Student: The target is the copper resistance protein CopZ from Actinomycetota: MQERFEVPDVSCEHCKSAIEGALRPLAGVQSALVDVDGKTTIVDYDENVIDRGAIAAVIEEEGYPVST

The starting antibody Fv is: VH: EVQLVESGAEVKKPGASVKVSCKASGYDFTSGSIHWVRQAPGQRLEWMGWIRPISGRTKYSQKFQDRVTITRDTSASTAYMELSSLRSEDTAIYYCARGFQLVPRGGRLRINRAIDYWGQGTLVTVSS VL: QSALTQPASVSGSPGQSITISCTGTSSDVGNFDYLSWFQQHPGKAPKLMLYDVSNRPSGVSSRFSGSKSGNTASLTISGLQAEDEADYYCSSITSDKKSVFGGGTKLTVL

Here is the predicted structure of the unmutated complex.
Amino acid sequence: MQERFEVPDVSCEHCKSAIEGALRPLAGVQSALVDVDGKTTIVDYDENVIDRGAIAAVIEEEGYPVST
Amino acid sequence: EVQLVESGAEVKKPGASVKVSCKASGYDFTSGSIHWVRQAPGQRLEWMGWIRPISGRTKYSQKFQDRVTITRDTSASTAYMELSSLRSEDTAIYYCARGFQLVPRGGRLRINRAIDYWGQGTLVTVSS
Amino acid sequence: QSALTQPASVSGSPGQSITISCTGTSSDVGNFDYLSWFQQHPGKAPKLMLYDVSNRPSGVSSRFSGSKSGNTASLTISGLQAEDEADYYCSSITSDKKSVFGGGTKLTVL
């Protein structure tokens, strides 16, 4: 399953590295890519292992609120 | 069982630094956060900061941000807190504690934000 | 960091109920449900008694309950026992993902 998360506070490569580094090791996350200019994170994940809410919570715990 | 085991007591002189370790076991060290909280004798609990072991990202209390550094070694499942420029008022017990976790619930990972398990505490004494 | 406000001390007799308050702001207590309560006996590490305002961890007595109204959370201990005599701390997570503790409340069982 692929999903796009709006992350308006992403502003730099440091933000991108922090978010990707937190998401990529998670069980059920197959890939994670932050688009700094687009203010988004695109995540491929197994919805039977991890849900959207848990992915969003990880992004938020890194300091980047996720828009609905 | 979840355990957090801290390094032994330290005696330091003013102006020195101290580095306390916190070894985690019984859970996936990279799946959550580690907090550092201190308590001077007879005083309140005072939050110093946290680290997310997976990324190494930290947040610090404004009071300590100029003197505290929190790090980790994921291969050793260990977090560290270093406090520099020690003063006598830094005499306290320093705790590590487990925070934010992703936990299985109904076959899916769900978030749990509670600080739930604490180390035994490390006494740091700063005296001339 | 803003500190959460707790009374310095409370007391009660065995068998009574008591309530300890924890007051913050909308940015730490009011708009979020990340409020925890800890019990600390002398010489021991804190023990989690309640999390997410009112949830009890496994092994915590149902005599401990929690609630929140506006910017004030409350810990209620019913059926007071001598072993309940301890320090109690509330904590929360602020909007910028920092933790904050209350000043602590000493509970005396008379």

Where do they meet?

Tutor: Binding effects and structures here all come from computation, not measurement. Binder residues carry HC or LC, numbered sequentially along each chain; unprefixed residues are the target's. HC CDR-H3 covers a hydrophobic patch including L26, A27, I50, A57 and V58, while binder arginines and a lysine meet the acidic D51, E61 and E62.

Student: Does HC R57P/L102F/LC K97Q compromise recognition of the target?

Tutor: Yes, predicted recognition is compromised, so the starting design remains the incumbent, our best so far. HC R57 hydrogen-bonded to the E62 backbone, HC L102 rested on L26, and LC K97 paired with E61. The variant loses two positive charges and has no reliable pose, leaving the culprit unclear.

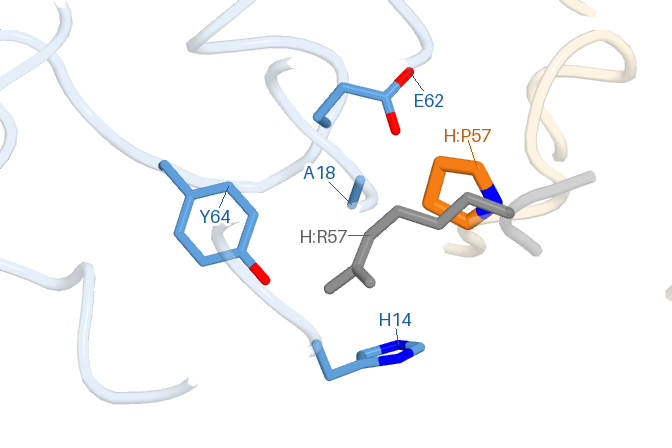
HC R57P near H14, A18, E62 and Y64, with old side chains gray, new ones orange and target residues blue. These views use one predicted model apiece and draw its polar contacts as dashes; the description keeps to bonds found in a majority of the models.

Student: Assess whether HC R52S/P53R/R57A/LC K97R damages binding.

Tutor: It doesn't; predicted binding improves, making this the incumbent. HC S52 and HC A57 only graze E62, which their arginines engaged, and HC R53 brushes the site. HC S55 gains a backbone hydrogen bond to E62, and LC R97 pairs with E60 instead of E61. Smaller side chains may let CDR-H2 settle closer.

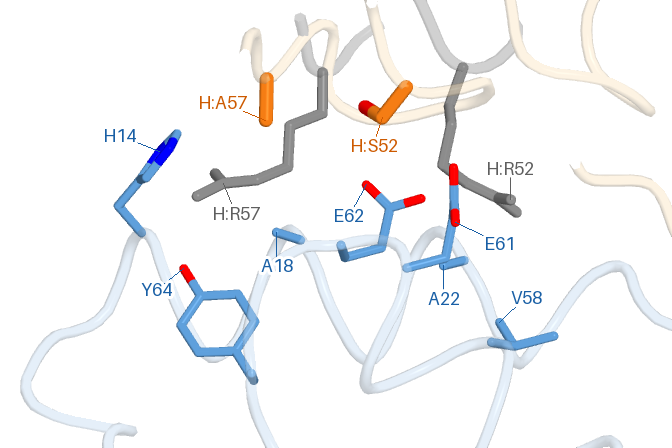
HC R52S/R57A near A18, E61 and E62.

Student: So if I introduce HC S55I/F100R/L102K/R108W, does binding go down?

Tutor: Yes, predicted binding drops sharply, with no dependable pose. HC S55 hydrogen-bonded to E62, and HC R108 to the E47 and N48 backbone. HC F100 covered A57, V58 and E61, and HC L102 covered L26 and V58. Putting charges on that largely hydrophobic surface is probably costly.

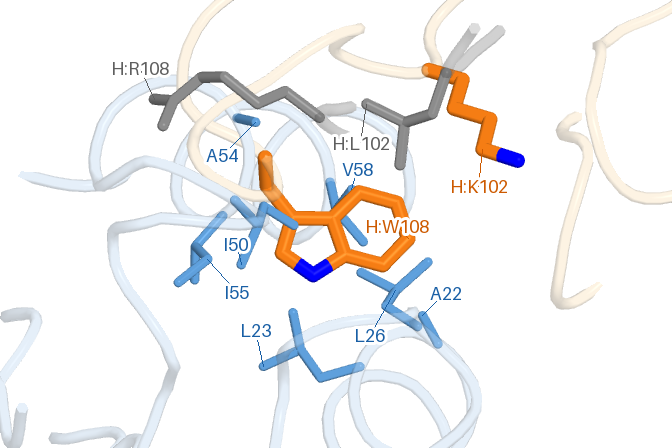
HC R108W/L102K, overlaid on the earlier pose, near L26, I50 and V58.

Student: Claim: HC F100Q/L102N binds better than the incumbent. Agree or disagree?

Tutor: Disagree; it is predicted to bind far worse and finds no convincing pose. Both positions leaned on V58, and even uncharged amides seem poor substitutes for hydrophobic side chains there.

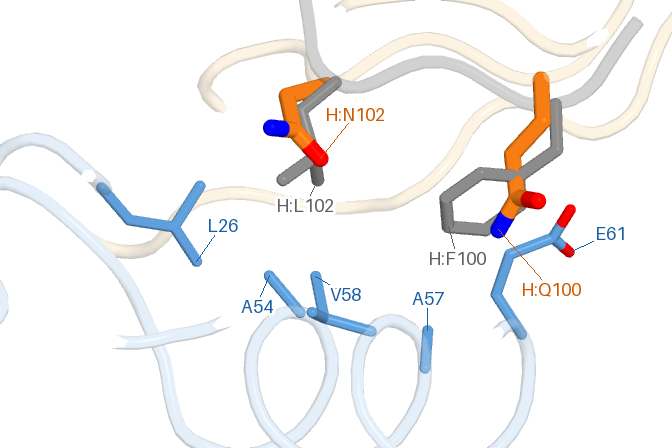
HC F100Q/L102N, overlaid on the earlier pose, near L26, A57, V58 and E61.

Student: True or false: HC F100G/LC R97K would cost some binding.

Tutor: True, much predicted binding is lost, and the placement becomes uncertain. Glycine removes the ring covering A57, V58 and E61. Lysine keeps the charge that paired with E60, so I suspect the missing ring more.

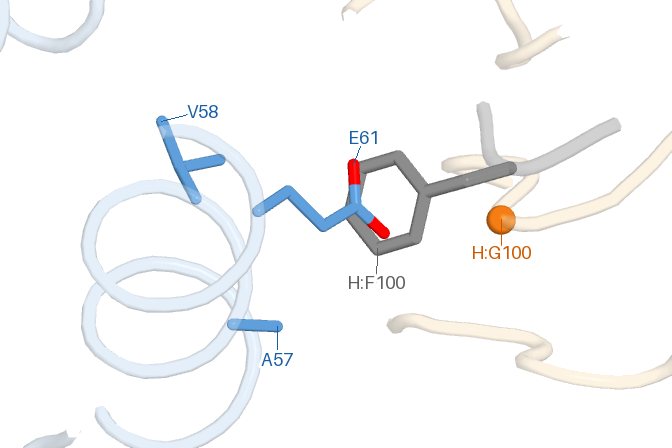
HC F100G beside A57, V58 and E61.

Student: Does HC S55T/LC R97Y bind less or more avidly than the incumbent?

Tutor: Far less avidly, by prediction, without a settled pose. Threonine keeps a hydroxyl for E62 but adds a methyl that may crowd it, while tyrosine cannot form the E60 salt bridge. Either could be responsible.

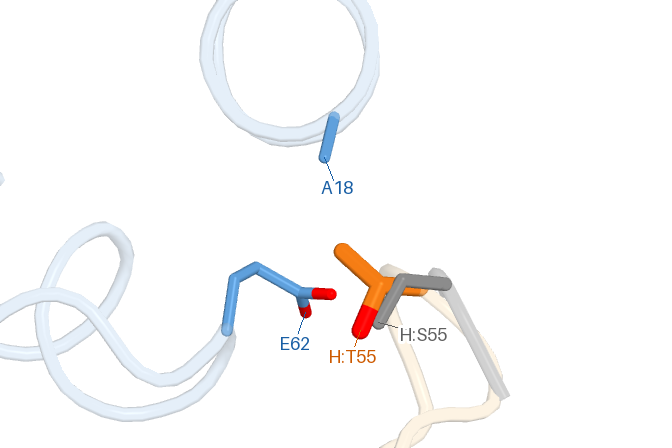
HC S55T, overlaid on the earlier pose, near A18 and E62.

Student: Does HC I54V/L109R/LC R97T compromise recognition?

Tutor: Yes, severely in the prediction, which offers no trustworthy pose. HC I54 lay against A22 and E62, and valine is shorter. HC L109 nestled against A27 and I50, an unpromising place for a charge. Threonine also forfeits the E60 salt bridge.

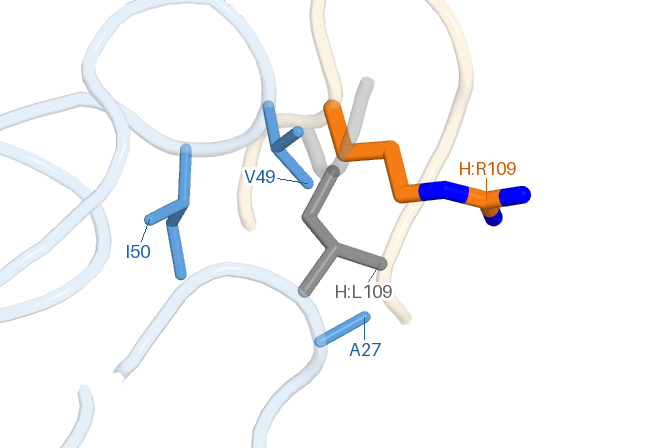
HC L109R beside A27, V49 and I50.

Student: Assess whether HC L102I/L109I/R110Y damages binding.

Tutor: It doesn't; modelled binding improves, and this becomes the incumbent. HC I102 keeps L26 but loses V58. HC I109 retains A27, I50 and the backbone hydrogen bond with V49. HC position 110 has no steady contact before or after. The gains lie elsewhere: HC S52 presses on E61, HC R53 hydrogen-bonds to it through its backbone, and HC S55 reaches A18. The contacts don't reveal which replacement helps.

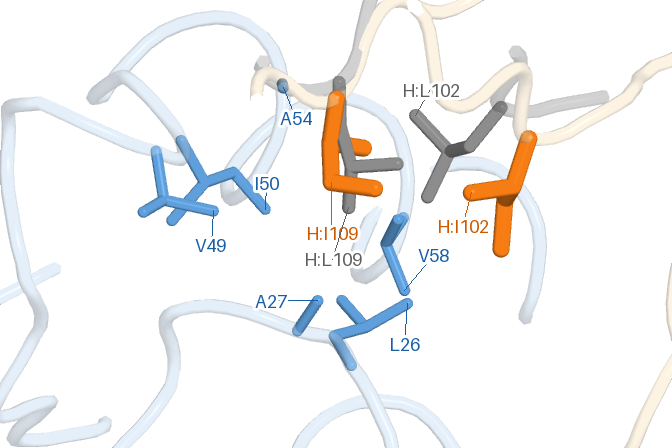
HC L109I/L102I near L26, A27, I50 and V58.

Student: So if I introduce HC S52R/I102L/R105V/I109L, does binding go down?

Tutor: Yes, computed binding drops steeply, though a pose persists. HC R52 hydrogen-bonds to the E61 backbone rather than E62, and HC L109 shifts from A27 and I50 to L26. HC L102 stays on L26, and HC V105 remains uninvolved. HC R108 gains a salt bridge with D51, but the HC R53 bond to E61 and HC S55 contact with A18 disappear. Arginine's bulk may displace CDR-H2.

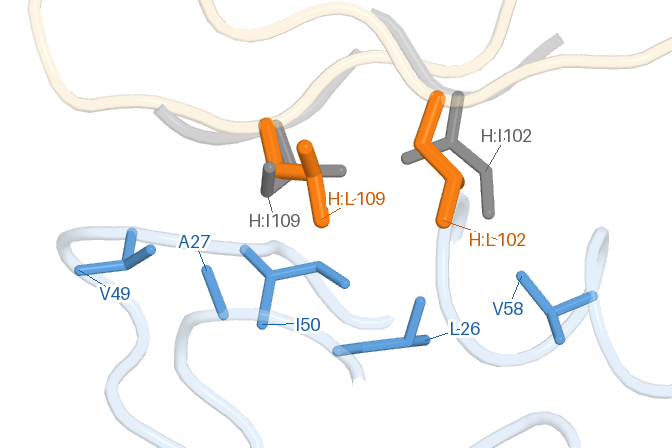
HC I109L/I102L near L26, A27, V49 and I50.

Student: Claim: HC I54L/S55R/I102E binds better than the incumbent. Agree or disagree?

Tutor: Disagree; expected binding is far worse, with no credible pose. Leucine reshapes the side chain against A22, arginine replaces the small hydroxyl serving E62, and glutamate brings a charge to hydrophobic L26.

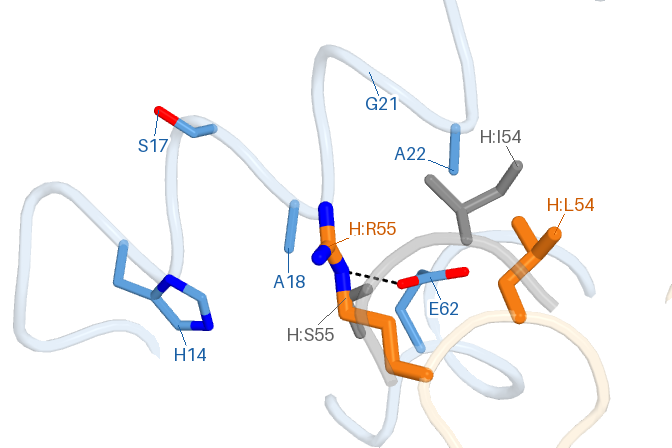
HC S55R/I54L near A18, A22 and E62.

Student: True or false: HC S52T/F100L/I111T would cost some binding.

Tutor: True, the predicted loss is large and the pose unresolved. HC S52 gains bulk beside E61 and E62, HC F100 loses its ring, and HC I111, which covered A54 and A57, turns smaller and more polar.

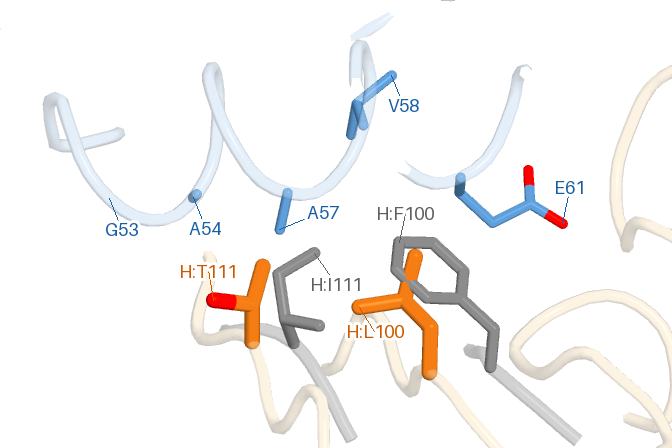
HC I111T/F100L near A54, A57, V58 and E61.

Student: Does HC S33Y/F100L bind less or more avidly?

Tutor: Much less avidly in the model, with no firm placement. HC S33 in CDR-H1 only skimmed E61, and tyrosine may not fit there. Leucine may be unable to match the ring's broad contact with A57, V58 and E61.

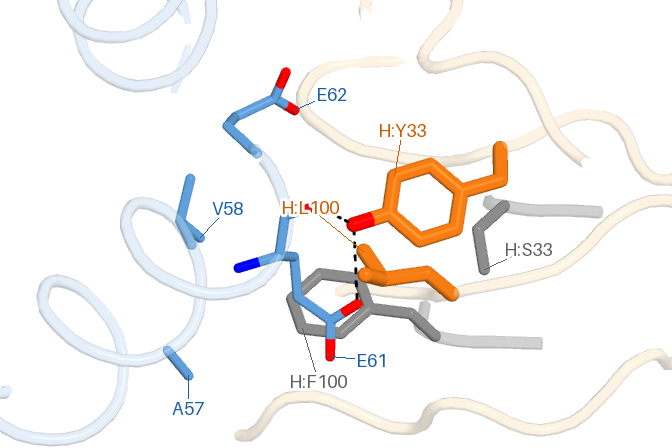
HC F100L/S33Y near A57, V58, E61 and E62.

Student: Does HC S52R/I109Y compromise recognition?

Tutor: Yes, predicted recognition suffers greatly, and no clear pose emerges. Both replacements add bulk, one where HC S52 hydrogen-bonded to E62, the other where HC I109 met A27 and I50. Crowding is plausible at either.

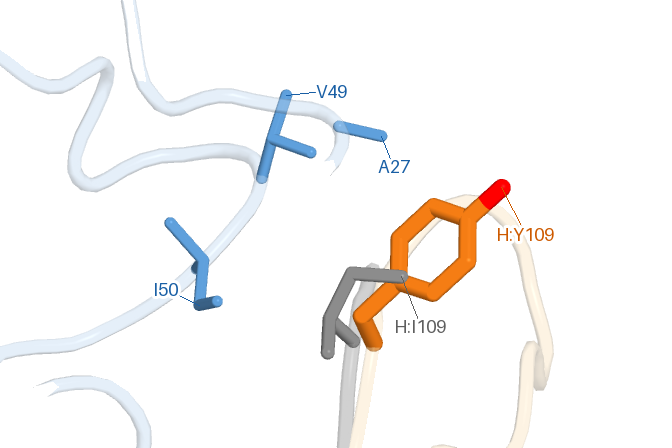
HC I109Y beside A27, V49 and I50.

Student: Assess whether HC P104L/R105S damages binding.

Tutor: It doesn't; predicted binding improves, giving a new incumbent. Neither CDR-H3 position had steady contact, and now HC L104 merely brushes A27. However, HC I102 reaches V58, HC R108 forms a salt bridge with D51, and HC R53 leans on E61. The pair may let the loop seat better.

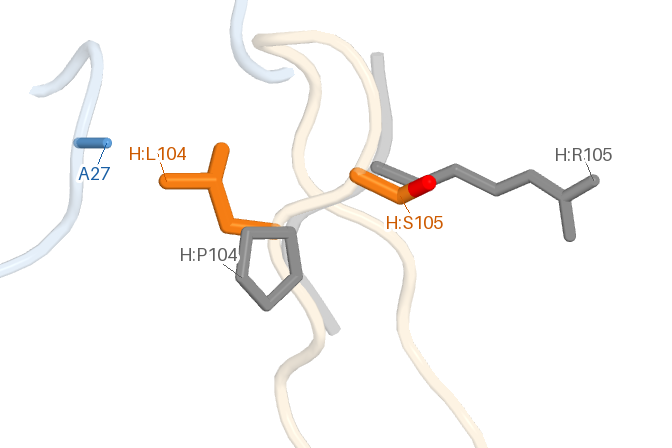
HC P104L/R105S near A27.

Student: So if I introduce HC S52R/I54A/F100H/I109L, does binding go down?

Tutor: Yes, predicted binding plunges, and the pose is indeterminate. Arginine may crowd E62, alanine offers A22 less surface, and histidine puts a more polar ring against V58. Leucine at HC position 109 served in earlier incumbents, making it less suspect.

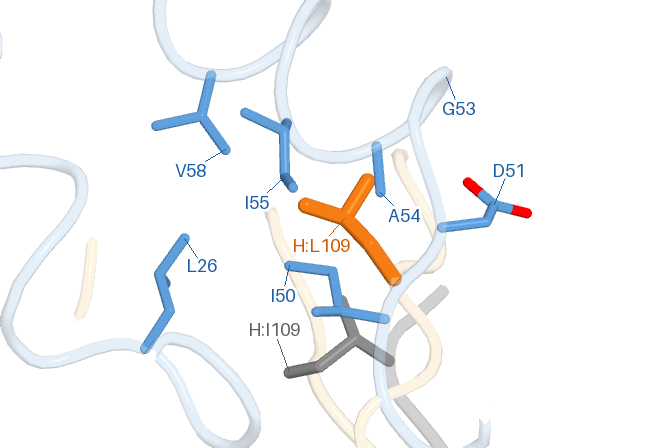
HC I109L, overlaid on the earlier pose, near L26, I50 and A54.

Student: Claim: HC I54A/F100R/I109L/Y110K binds better than the incumbent. Agree or disagree?

Tutor: Disagree; it is predicted to bind far worse, without a reliable pose. HC Y110 had no steady contact to lose, and leucine stays hydrophobic beside I50. Trimming the side chain at A22 and putting a charge against V58 seem likelier causes.

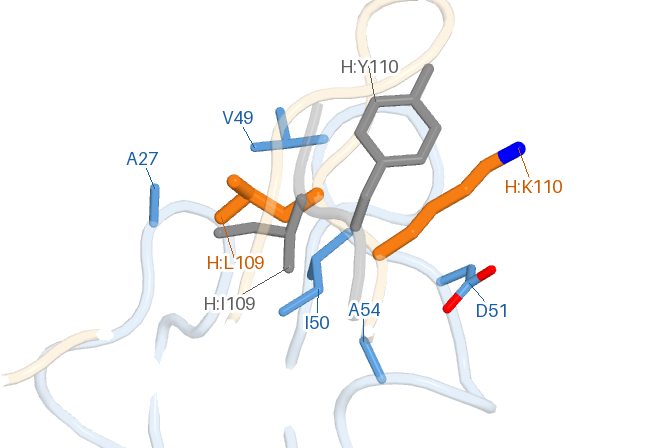
HC I109L/Y110K near A27, I50 and D51.

Student: Which design comes out best?

Tutor: The one carrying HC R52S/P53R/R57A/L102I/P104L/R105S/L109I/R110Y/LC K97R, predicted with a confident interface to bind far better than the start: VH: EVQLVESGAEVKKPGASVKVSCKASGYDFTSGSIHWVRQAPGQRLEWMGWISRISGATKYSQKFQDRVTITRDTSASTAYMELSSLRSEDTAIYYCARGFQIVLSGGRIYINRAIDYWGQGTLVTVSS VL: QSALTQPASVSGSPGQSITISCTGTSSDVGNFDYLSWFQQHPGKAPKLMLYDVSNRPSGVSSRFSGSKSGNTASLTISGLQAEDEADYYCSSITSDRKSVFGGGTKLTVL

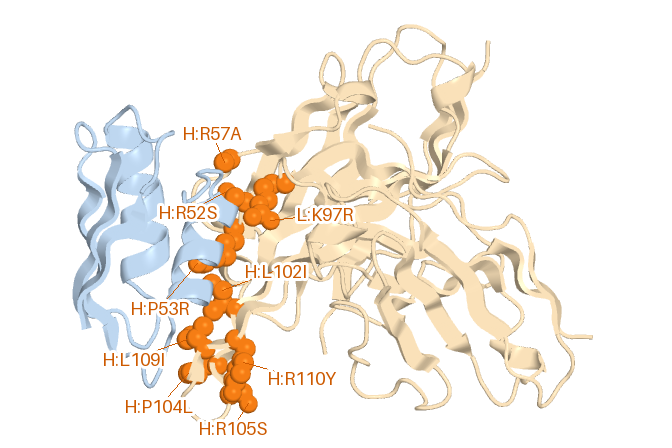
The final complex, with the target pale blue, the binder pale orange and changed side chains as orange spheres.

Student: What does this target want from a binder?

Tutor: The predictions favor hydrophobic side chains in CDR-H3: HC F100 on A57, V58 and E61, HC I102 on L26 and V58, HC I109 on A27 and I50, and HC I111 on A54 and A57. In CDR-H2 they favor small serines at HC positions 52 and 55, hydrogen-bonding to E62, with HC I54 against A22. Arginines complete the rim, pairing HC R53 with E61, HC R108 with D51 and LC R97 with E60.

They disfavor polar or charged replacements on the hydrophobic patch, added bulk near E62, and losing the positive charge at LC position 97. Every variant replacing HC F100, HC I54 or HC S55 fares far worse. Since replacements always come in groups, each single-position preference remains an inference.